# Tuning a nanobody against a bacterial thioesterase

The target is a putative 4-hydroxybenzoyl CoA thioesterase from Pseudomonadota. The site considered here consists mostly of loops, flanked by helical residues, and the binder is a 116-residue nanobody.

Target sequence: MIYRRKVPIEFNHCDPAGIVFYPRYFEMTNSMVENFFREVMDYPFARMMSEGVGTPTVKIEMEFRAPSRLGEVLDWALIVRRIGRTSARLRVSAHGGTELRLNGDLTLVFASLTGKALPWPDSIWSRLETIRQREPNEPA

Starting nanobody: QVQLVESGGGLVQPRGSLRLSCAASGFTFKILFMSWYRQAPGKEREMVSTIFSASGSTNYSDSVKGRFTISRDNAKNTVYLHMNSLKPEDTAVYYCNALSKKSDPWGQGTQVTVSS

Predicted complex (target, then binder):
């Protein structure tokens, strides 16, 4: 399953030359994760917070392939790569038309509000496993 | 003073059953979830099961899935662990943990021993 969103590039995302300033991609990345949990997982961040948990990002690795400009609309994609007992690895990408603008790998940890890692609720883990993208050579 | 009191441990034969209880008291903020952990001699404490107060969602470790059931009595502010088909490998001290906005205390533990 691939989760997709269109994200318009606005003035506040850009440097004076009208090119996206790279930290703004991290804000867009977080928005992708939040909306994935709300729309696909039926587990919005507000519900997580009301239950004393969250999904802090503990690692992010990003490759910037080409600039994005003011007025463009980027096609963002998110996939679930791997699921641990207390973690998930996600991959994101953004395209302008057919051109790859960035890709990134994220590691999330499911954790209590005091920072203790916790196993996913079983229903959430099962849903993440159902939607994740298996590698062609991944063992069963 | 926030307090968790476990009970229901004991000696049981293989394939036997036990019910552990964890009674919570003294919390000024609502309890968001409660968990059972266990620690066998010479091993690290490991999660067994969690139940979330608002949704009733649960999780179980793979080693107990299908054999143990966590449940909650909101009126008594008590969480139970129903343990069935017990194995010698389940021998451990079982600890209750709870999370509220201000604290995440542990109980004193209750011993479960499954004879070999």
């Amino acid at each position: 399953m691939i989760y997709r969103r269109k994200v318009p590039i606005e003035f506040n995302h850009c440097d004076p030359a009208g090119i996206v300033f790279y930290p703004r991609y991290f804000e867009m990345t977080n928005s992708m994760v939040e909306n994935f949990f709300r729309e696909v997982m039926d587990y919005p961040f507000a519900r997580m917070m009301s239950e004393g948990v969250g999904t802090p990002t503990v690692k992010i690795e990003m490759e910037f392939r080409a600039p994005s400009r003011l007025g463009e609309v980027l096609d963002w994609a998110l996939i679930v790569r791997r699921i641990g007992r207390t973690s998930a690895r996600l991959r994101v990408s953004a395209h302008g038309g057919t051109e790859l603008r960035l890709n990134g790998d994220l590691t999330l940890v499911f954790a209590s509000l005091t920072g203790k890692a916790l196993p996913w609720p079983d229903s959430i883990w099962s849903r993440l496993e159902t939607i994740r993208q298996r590698e062609p050579n991944e063992p069963a | 003073q926030v307090q968790l009191v476990e009970s229901g441990g004991g000696l049981v034969q293989p394939r036997g059953s036990l019910r552990l209880s964890c009674a919570a008291s003294g919390f000024t903020f609502k309890i968001l979830f409660m968990s059972w952990y266990r620690q066998a001699p010479g091993k690290e404490r490991e999660m067994v099961s969690t139940i979330f107060s608002a949704s009733g969602s649960t999780n179980y470790s793979d080693s107990v899935k299908g054999r143990f059931t966590i449940s909650r009595d909101n009126a008594k502010n008590t969480v139970y662990l129903h343990m069935n088909s017990l194995k010698p490998e389940d021998t451990a001290v079982y600890y209750c943990n709870a999370l509220s906005k201000k604290s995440d205390p542990w109980g004193q533990g209750t011993q479960v021993t499954v004879s070999s």

Numbering runs sequentially along each chain, without an antibody numbering scheme. On the target, nonpolar Val53, Phe110, Leu113, Leu118, Pro119 and Pro121 are accompanied by charged Glu51, Lys116 and Asp122. The nanobody engages them through its three binding loops, CDR1 to CDR3, and part of its framework.

All structures and binding effects here come from calculation rather than experiment. Each design is made from the running best and compared with it, beginning with the starting nanobody. Mutations always refer to the binder.

## 1. p.Phe33Asp/Phe52Tyr/Thr58Val

Predicted affinity falls sharply. In the starting binder, Phe33 of CDR1 lies against target Val53, Ser112 and Leu118, while Phe52 of CDR2 meets target Glu51, Val53 and Phe110. The mutant cannot be placed reliably. Burying aspartate's charge in a largely nonpolar patch is a plausible cost, although no mutation is tested alone.

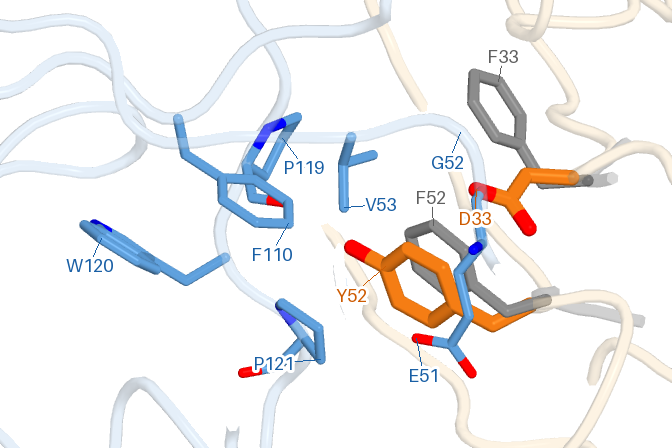
The p.Phe33Asp/Phe52Tyr mutations, overlaid on the earlier pose near target Glu51, Val53 and Phe110, with old side chains gray, new ones orange and target residues blue. Only one of the repeated predictions is pictured each time, with dashes for its possible hydrogen bonds; the text counts only contacts that most of the models share.

## 2. p.Ser55Asp/Ser57Arg

This design is expected to be a much weaker binder. Binder Ser55 originally hydrogen-bonds to target Glu51. The new Asp55 forms a salt bridge with target Arg47 but sits near Glu51; the new Arg57 pairs with that glutamate but approaches the arginine. Repulsion and lost hydrogen bonds probably outweigh the attractions.

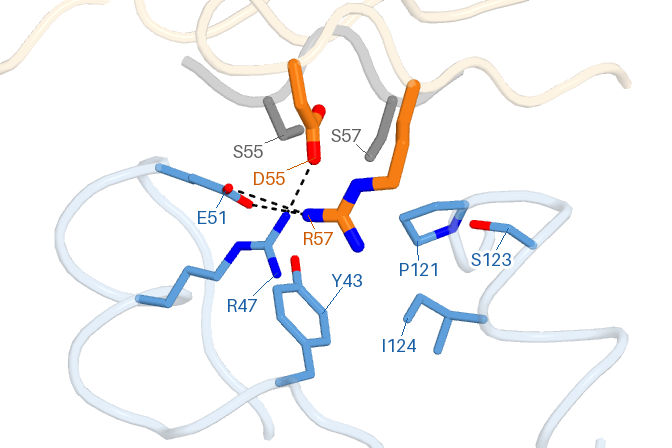
The p.Ser55Asp/Ser57Arg mutations beside target Tyr43, Arg47 and Glu51.

## 3. p.Phe33Tyr/Phe52Tyr/Asn59Ser

The mutant is predicted to bind better and becomes the running best. Its Tyr33 rests on target Ser112 and Leu118, and its Tyr52 on Glu51 and Val53, so aromatic packing survives the added hydroxyls. Binder Ser59 touches target Pro119 without asparagine's hydrogen bond, and binder Asp104 gains a salt bridge to target Lys116. The credit belongs to the combination.

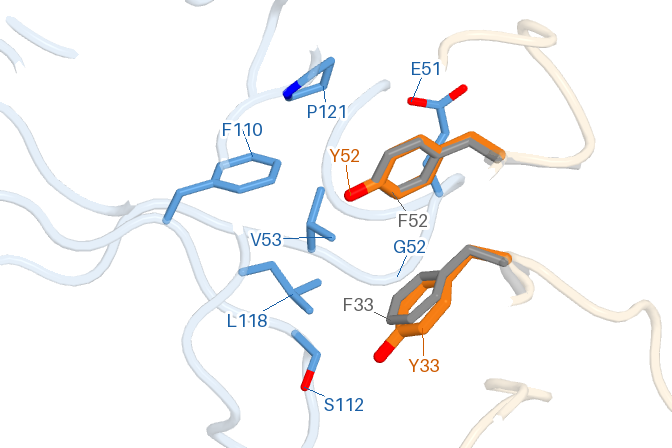
The p.Phe33Tyr/Phe52Tyr mutations with target Glu51, Val53, Ser112 and Leu118.

## 4. p.Ser59Glu/Asn97Met/Leu99Phe

These mutations are predicted to destabilize the complex severely. In the running best's CDR3, Asn97 hydrogen-bonds to target Lys116 and Leu99 lies against target Gly52. Methionine is a poor substitute for that polar amide, and phenylalanine may crowd the glycine, but there is no dependable pose to check either idea.

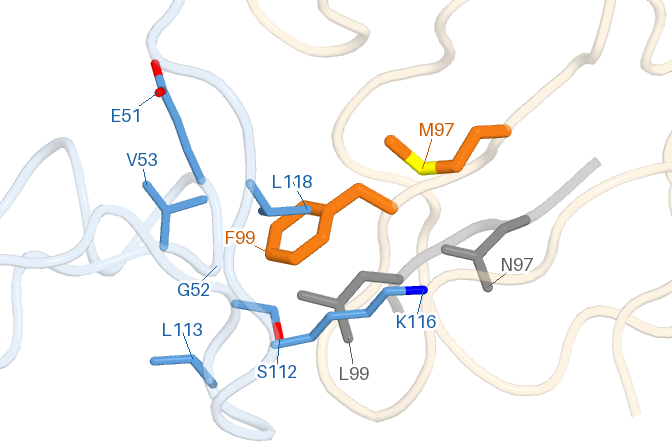
The p.Asn97Met/Leu99Phe mutations near target Gly52, Leu113 and Lys116.

## 5. p.Tyr52Phe/Ser59Ile/Leu99Phe

In silico, this design underperforms by a wide margin. It removes the binder's Tyr52 hydroxyl and places larger nonpolar groups where the binder meets target Pro119 and Gly52. The new contacts are uncertain, but added hydrophobic bulk evidently does not guarantee a better modelled fit.

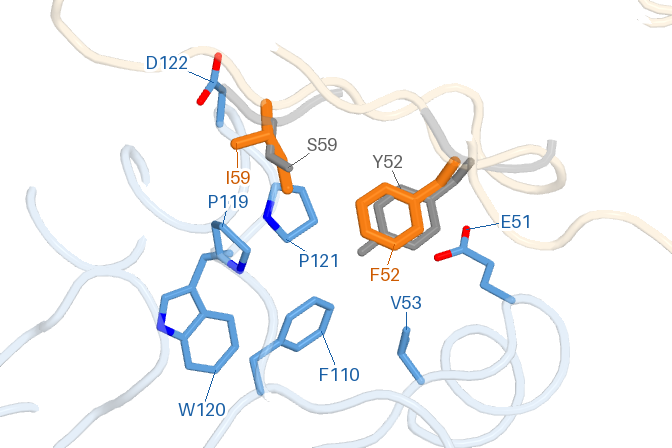
The p.Tyr52Phe/Ser59Ile mutations near target Val53, Pro119 and Pro121.

## 6. p.Leu32Phe/Ser59Arg/Asp104Leu

A large fall in predicted affinity follows. Beforehand, binder Leu32 contacts target Glu51 and Gly52, while binder Asp104 hydrogen-bonds to target Thr114 and pairs with Lys116. A leucine side chain can make neither polar interaction. That loss may contribute, though the mutant's placement is unresolved.

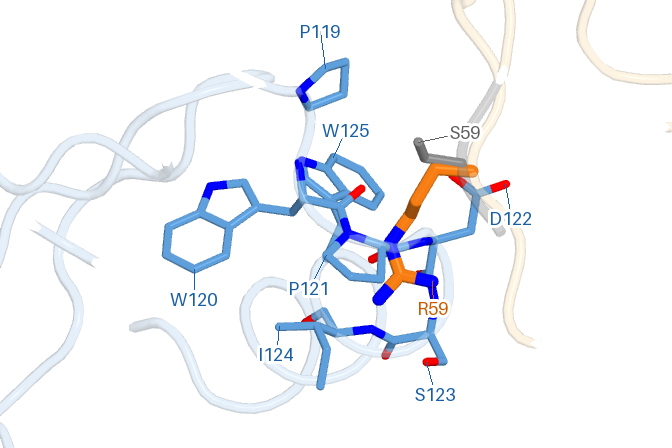
The p.Ser59Arg mutation, overlaid on the earlier pose near target Pro119, Trp120 and Asp122.

## 7. p.Ser55Glu/Lys102Asp

This pair is predicted to bind much worse. The hydrogen bonds from binder Ser55 to target Glu51 disappear, and neither new acid finds a lasting partner. Binder Tyr52 gains contacts, apparently without compensating. Together with design 2, this suggests that an acid suits position 55 poorly, perhaps because the target's glutamate is so close.

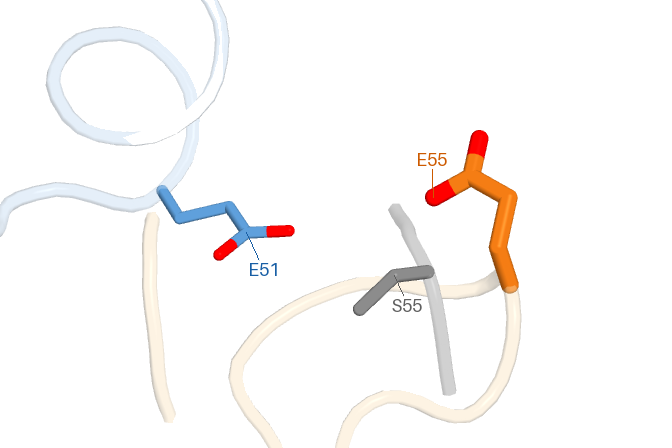
The p.Ser55Glu mutation and target Glu51.

## 8. p.Ser59His/Lys102Leu

Predicted affinity rises, and both mutations join the running best. Binder His59 keeps serine's contact with target Pro119 and adds hydrogen bonds to target Asp122 and the Trp120 backbone. Its ring offers greater reach and can both donate and accept such bonds.

In CDR3, Lys102 only grazes target Thr114, whereas Leu102 settles against target Leu113, a natural nonpolar match. Either mutation or both may drive the gain, which comes despite the loss of the salt bridge between binder Asp104 and target Lys116.

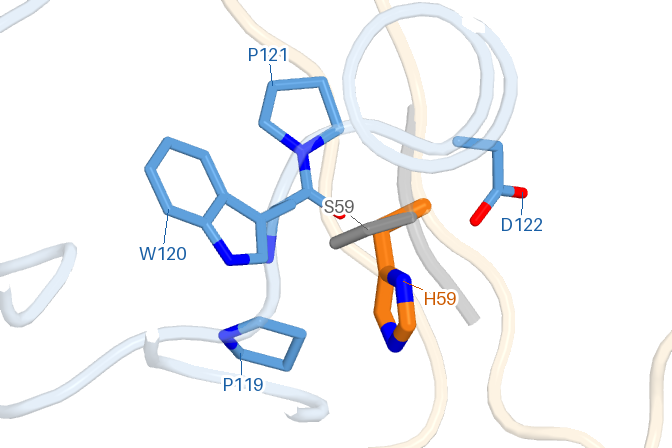
The p.Ser59His mutation beside target Pro119, Trp120, Pro121 and Asp122.

## 9. p.Tyr52Phe/Thr58Ala/His59Asn

The result is expected to be a weaker binder. Its Ala58 preserves the backbone-to-backbone hydrogen bond with target Asp122, and its Phe52 keeps tyrosine's packing partners while adding target Phe110. Binder Asn59 bonds to the target's Pro119 backbone but lacks histidine's bonds to Trp120 and Asp122, a possible source of the decline.

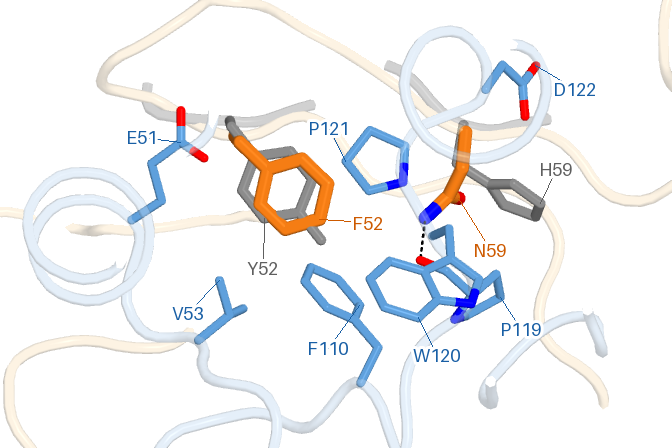
The p.Tyr52Phe/His59Asn mutations with target Phe110, Pro119, Trp120 and Asp122.

## 10. p.Tyr33Phe/Asp104Val

Predicted affinity drops steeply, and no trustworthy pose emerges. Both mutations remove polar groups from the binder: the hydroxyl of Tyr33, which lies on target Val53, Ser112 and Leu118, and the carboxylate of Asp104, which bonds to target Thr114. Since the starting design accommodates Phe33, suspicion leans toward Val104.

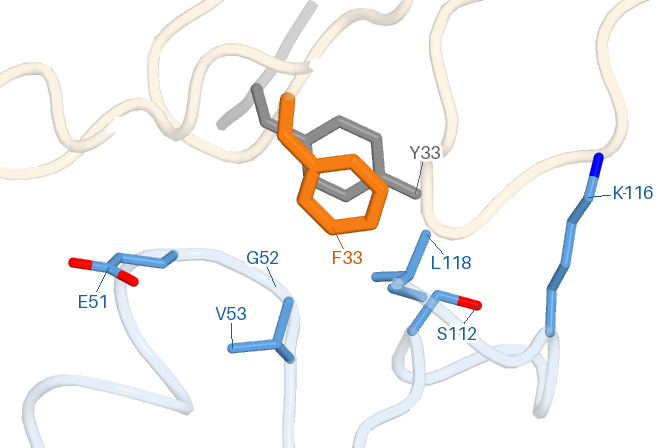
The p.Tyr33Phe mutation near target Val53, Ser112 and Leu118.

## 11. p.Tyr52Phe/His59Asn

This design underperforms the running best in silico. Binder position 59 again gives up its hydrogen bonds to target Trp120 and Asp122, and here binder Phe52 also loses contact with target Val53. The decline in design 9 therefore does not require p.Thr58Ala, but the two shared mutations remain unseparated.

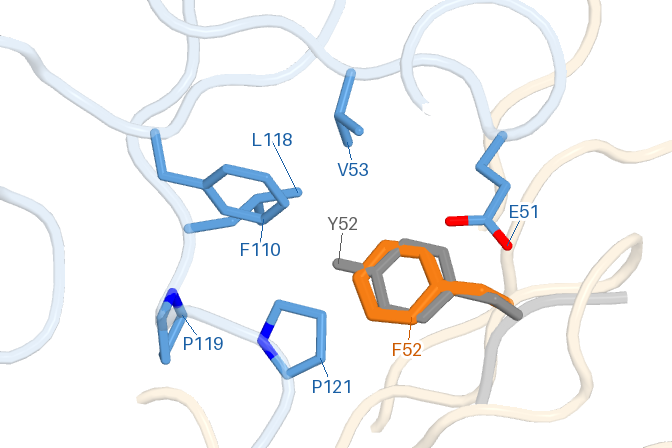
The p.Tyr52Phe mutation near target Glu51, Val53 and Pro121.

## 12. p.Tyr33Ile/Tyr52Met/Thr58Lys

Strong destabilization of the complex is predicted. Binder Met52 and Lys58 retain their predecessors' contacts, but Ile33 only brushes the surface that tyrosine covers. CDR3 also loses packing against target Gly52, Leu113 and Thr114. One reading is that a broad ring at binder position 33 helps seat that loop as well.

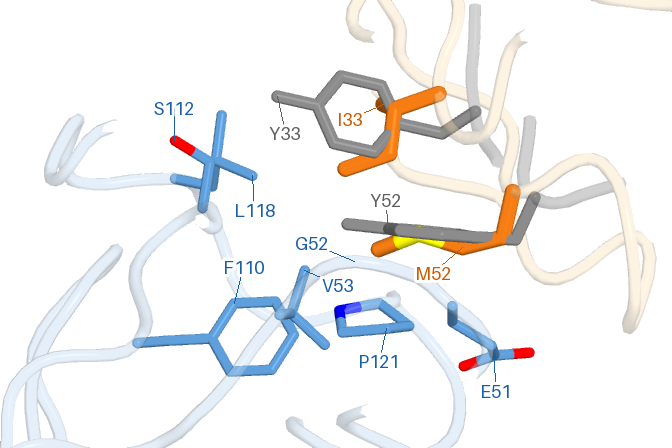
The p.Tyr33Ile/Tyr52Met mutations with target Val53, Phe110, Ser112 and Leu118.

## 13. p.Leu32Phe/Ser57Pro

The mutant is predicted to bind far worse. In the running best, Leu32 fits against target Glu51 and Gly52, and Ser57 scarcely reaches target Pro121. Phenylalanine could be too bulky, or proline could distort CDR2 by restricting its backbone. Without a reliable pose, the contacts cannot decide.

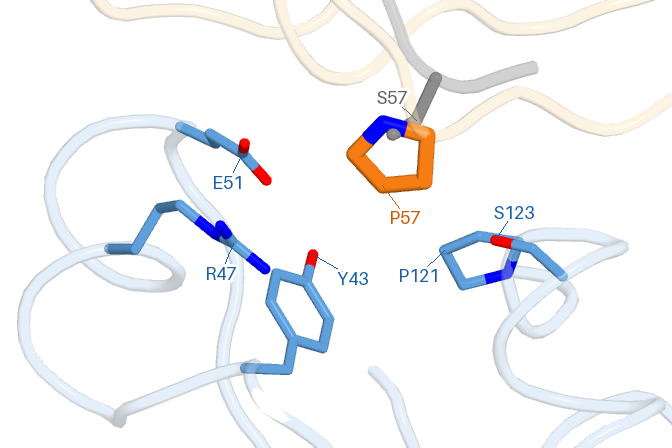
The p.Ser57Pro mutation near target Tyr43, Glu51 and Pro121.

## 14. p.Tyr52Phe/Asp104Ser

A much weaker binder is expected, and its placement is uncertain. Serine may be too short to replace binder Asp104 at target Thr114. Designs 9 and 11 also carry Phe52 yet keep a defined pose and suffer less, which points toward position 104 without proving it responsible.

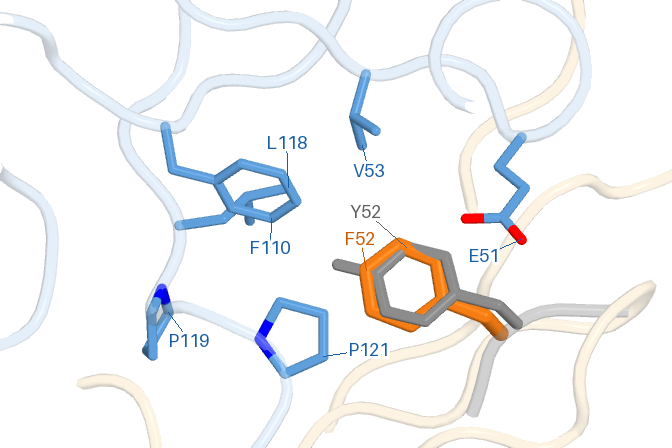
The p.Tyr52Phe mutation beside target Val53, Phe110 and Pro121.

## 15. p.Tyr33Gln/Asn97Asp

This combination greatly lowers predicted affinity. Glutamine removes the binder's aromatic face from target Val53 and Leu118. Aspartate could in principle turn binder Asn97's hydrogen bond with target Lys116 into a salt bridge, but no credible arrangement emerges to support that.

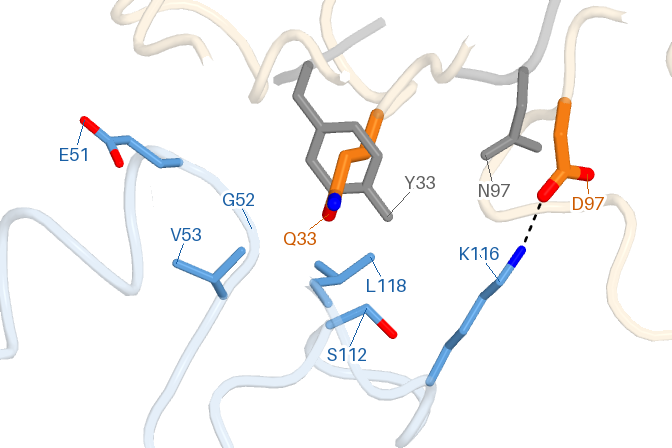
The p.Tyr33Gln/Asn97Asp mutations near target Val53, Lys116 and Leu118.

## 16. p.Ala54Arg/His59Ile

The design underperforms heavily in silico and has no well-defined pose. Binder Ala54 sits against target Glu51, where arginine offers a complementary charge but demands much more room. Isoleucine, meanwhile, cannot reproduce the side-chain hydrogen bonds of binder His59. Either could account for the loss.

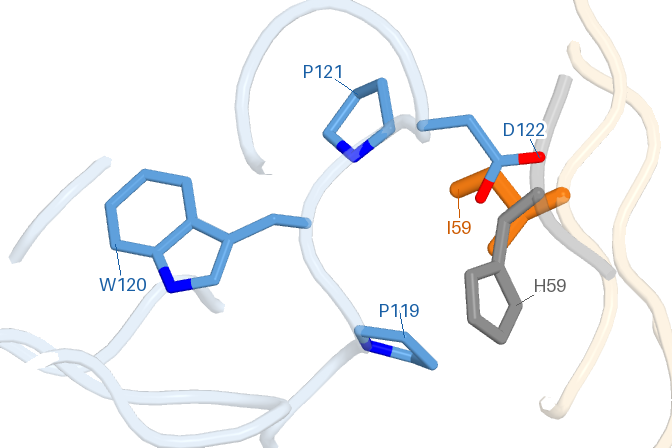
The p.His59Ile mutation near target Pro119, Trp120 and Asp122.

## 17. p.Leu32Phe/Tyr33Lys/Leu102Glu

Binding is predicted to be far worse, and the nanobody adopts a different pose. Its Phe32 now meets target Arg127, Thr130 and Ile131, its Lys33 skims Glu39, and its Glu102 lies against Arg4 and Lys6. Placing charges at positions that previously covered nonpolar residues plausibly disfavors the original site.

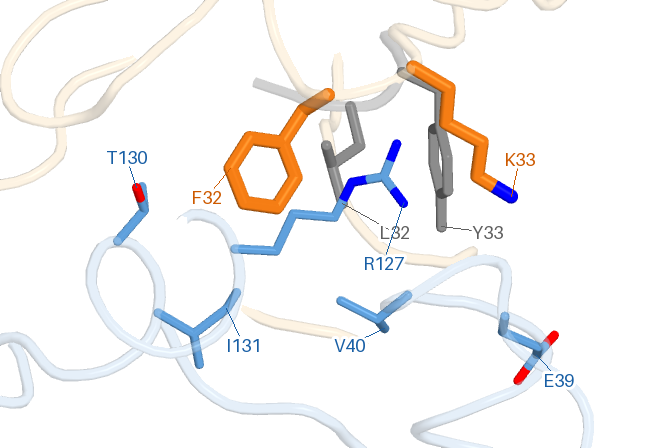
The p.Leu32Phe/Tyr33Lys mutations near target Glu39, Arg127, Thr130 and Ile131, with the old binder overlaid on the new pose.

## 18. p.Leu32Ser/Ala54Asn/His59Phe

These mutations are predicted to destabilize the complex greatly. Binder Asn54 gains hydrogen bonds to target Ser50, but the smaller Ser32 no longer reaches target Gly52. Binder Phe59 leans on target Arg85 and Pro119 without histidine's hydrogen bonds. Elsewhere, binder Tyr37 replaces Asn97 as the partner of target Lys116, and binder Leu99 leaves target Gly52. The new contacts seem unable to repay those lost.

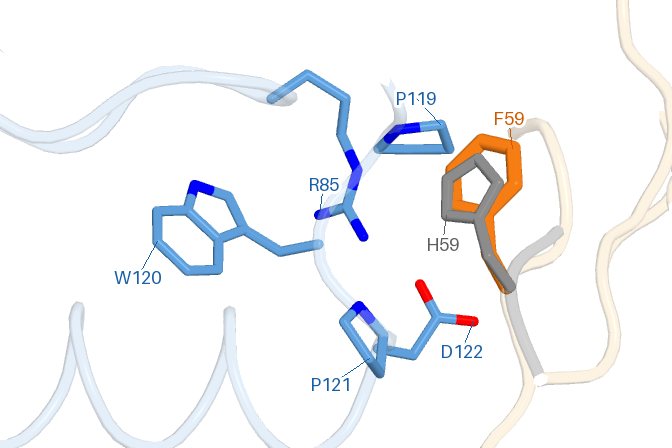
The p.His59Phe mutation with target Arg85, Pro119 and Asp122.

## The overall best

Design 8 is the overall best, carrying p.Phe33Tyr/Phe52Tyr/Asn59His/Lys102Leu relative to the start. It is expected to be a much stronger binder than the starting nanobody, and its interface is modelled with confidence.

Final nanobody: QVQLVESGGGLVQPRGSLRLSCAASGFTFKILYMSWYRQAPGKEREMVSTIYSASGSTHYSDSVKGRFTISRDNAKNTVYLHMNSLKPEDTAVYYCNALSKLSDPWGQGTQVTVSS

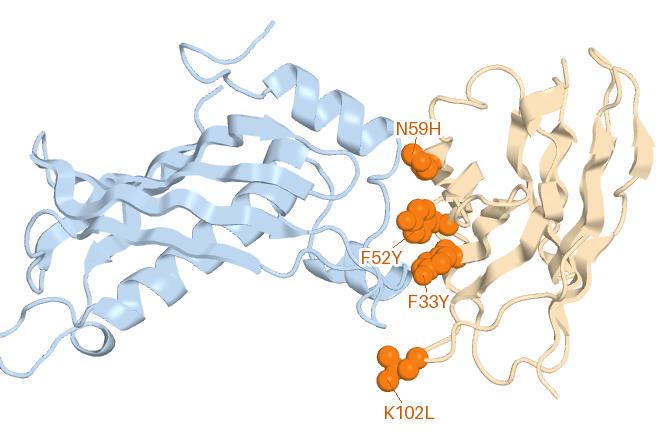
The whole final complex, with the target pale blue, the binder pale orange and side chains that differ from the start as orange spheres.

## What this target wants from a binder

The predictions favor aromatic residues at binder positions 33 and 52, both tyrosine in the best design, covering target Val53, Leu118 and Pro121. Leucines at binder positions 32, 99 and 102 extend the packing over target Gly52 and Leu113.

They also favor specific polar partners: binder Ser55 for target Glu51, His59 for target Trp120 and Asp122, Asn97 for target Lys116, and Asp104 for target Thr114. The binder further holds target Asp122 through its backbone at positions 58 and 60 and a salt bridge from framework Lys65.

The computed results argue against a nonaromatic residue at binder position 33, an acid at 55, phenylalanine at 32 or 99, and replacing His59 or Asp104. Because every design changes several residues together, these preferences are inferences. Overall, they favor covering the nonpolar surface while preserving the hydrogen bonds around it.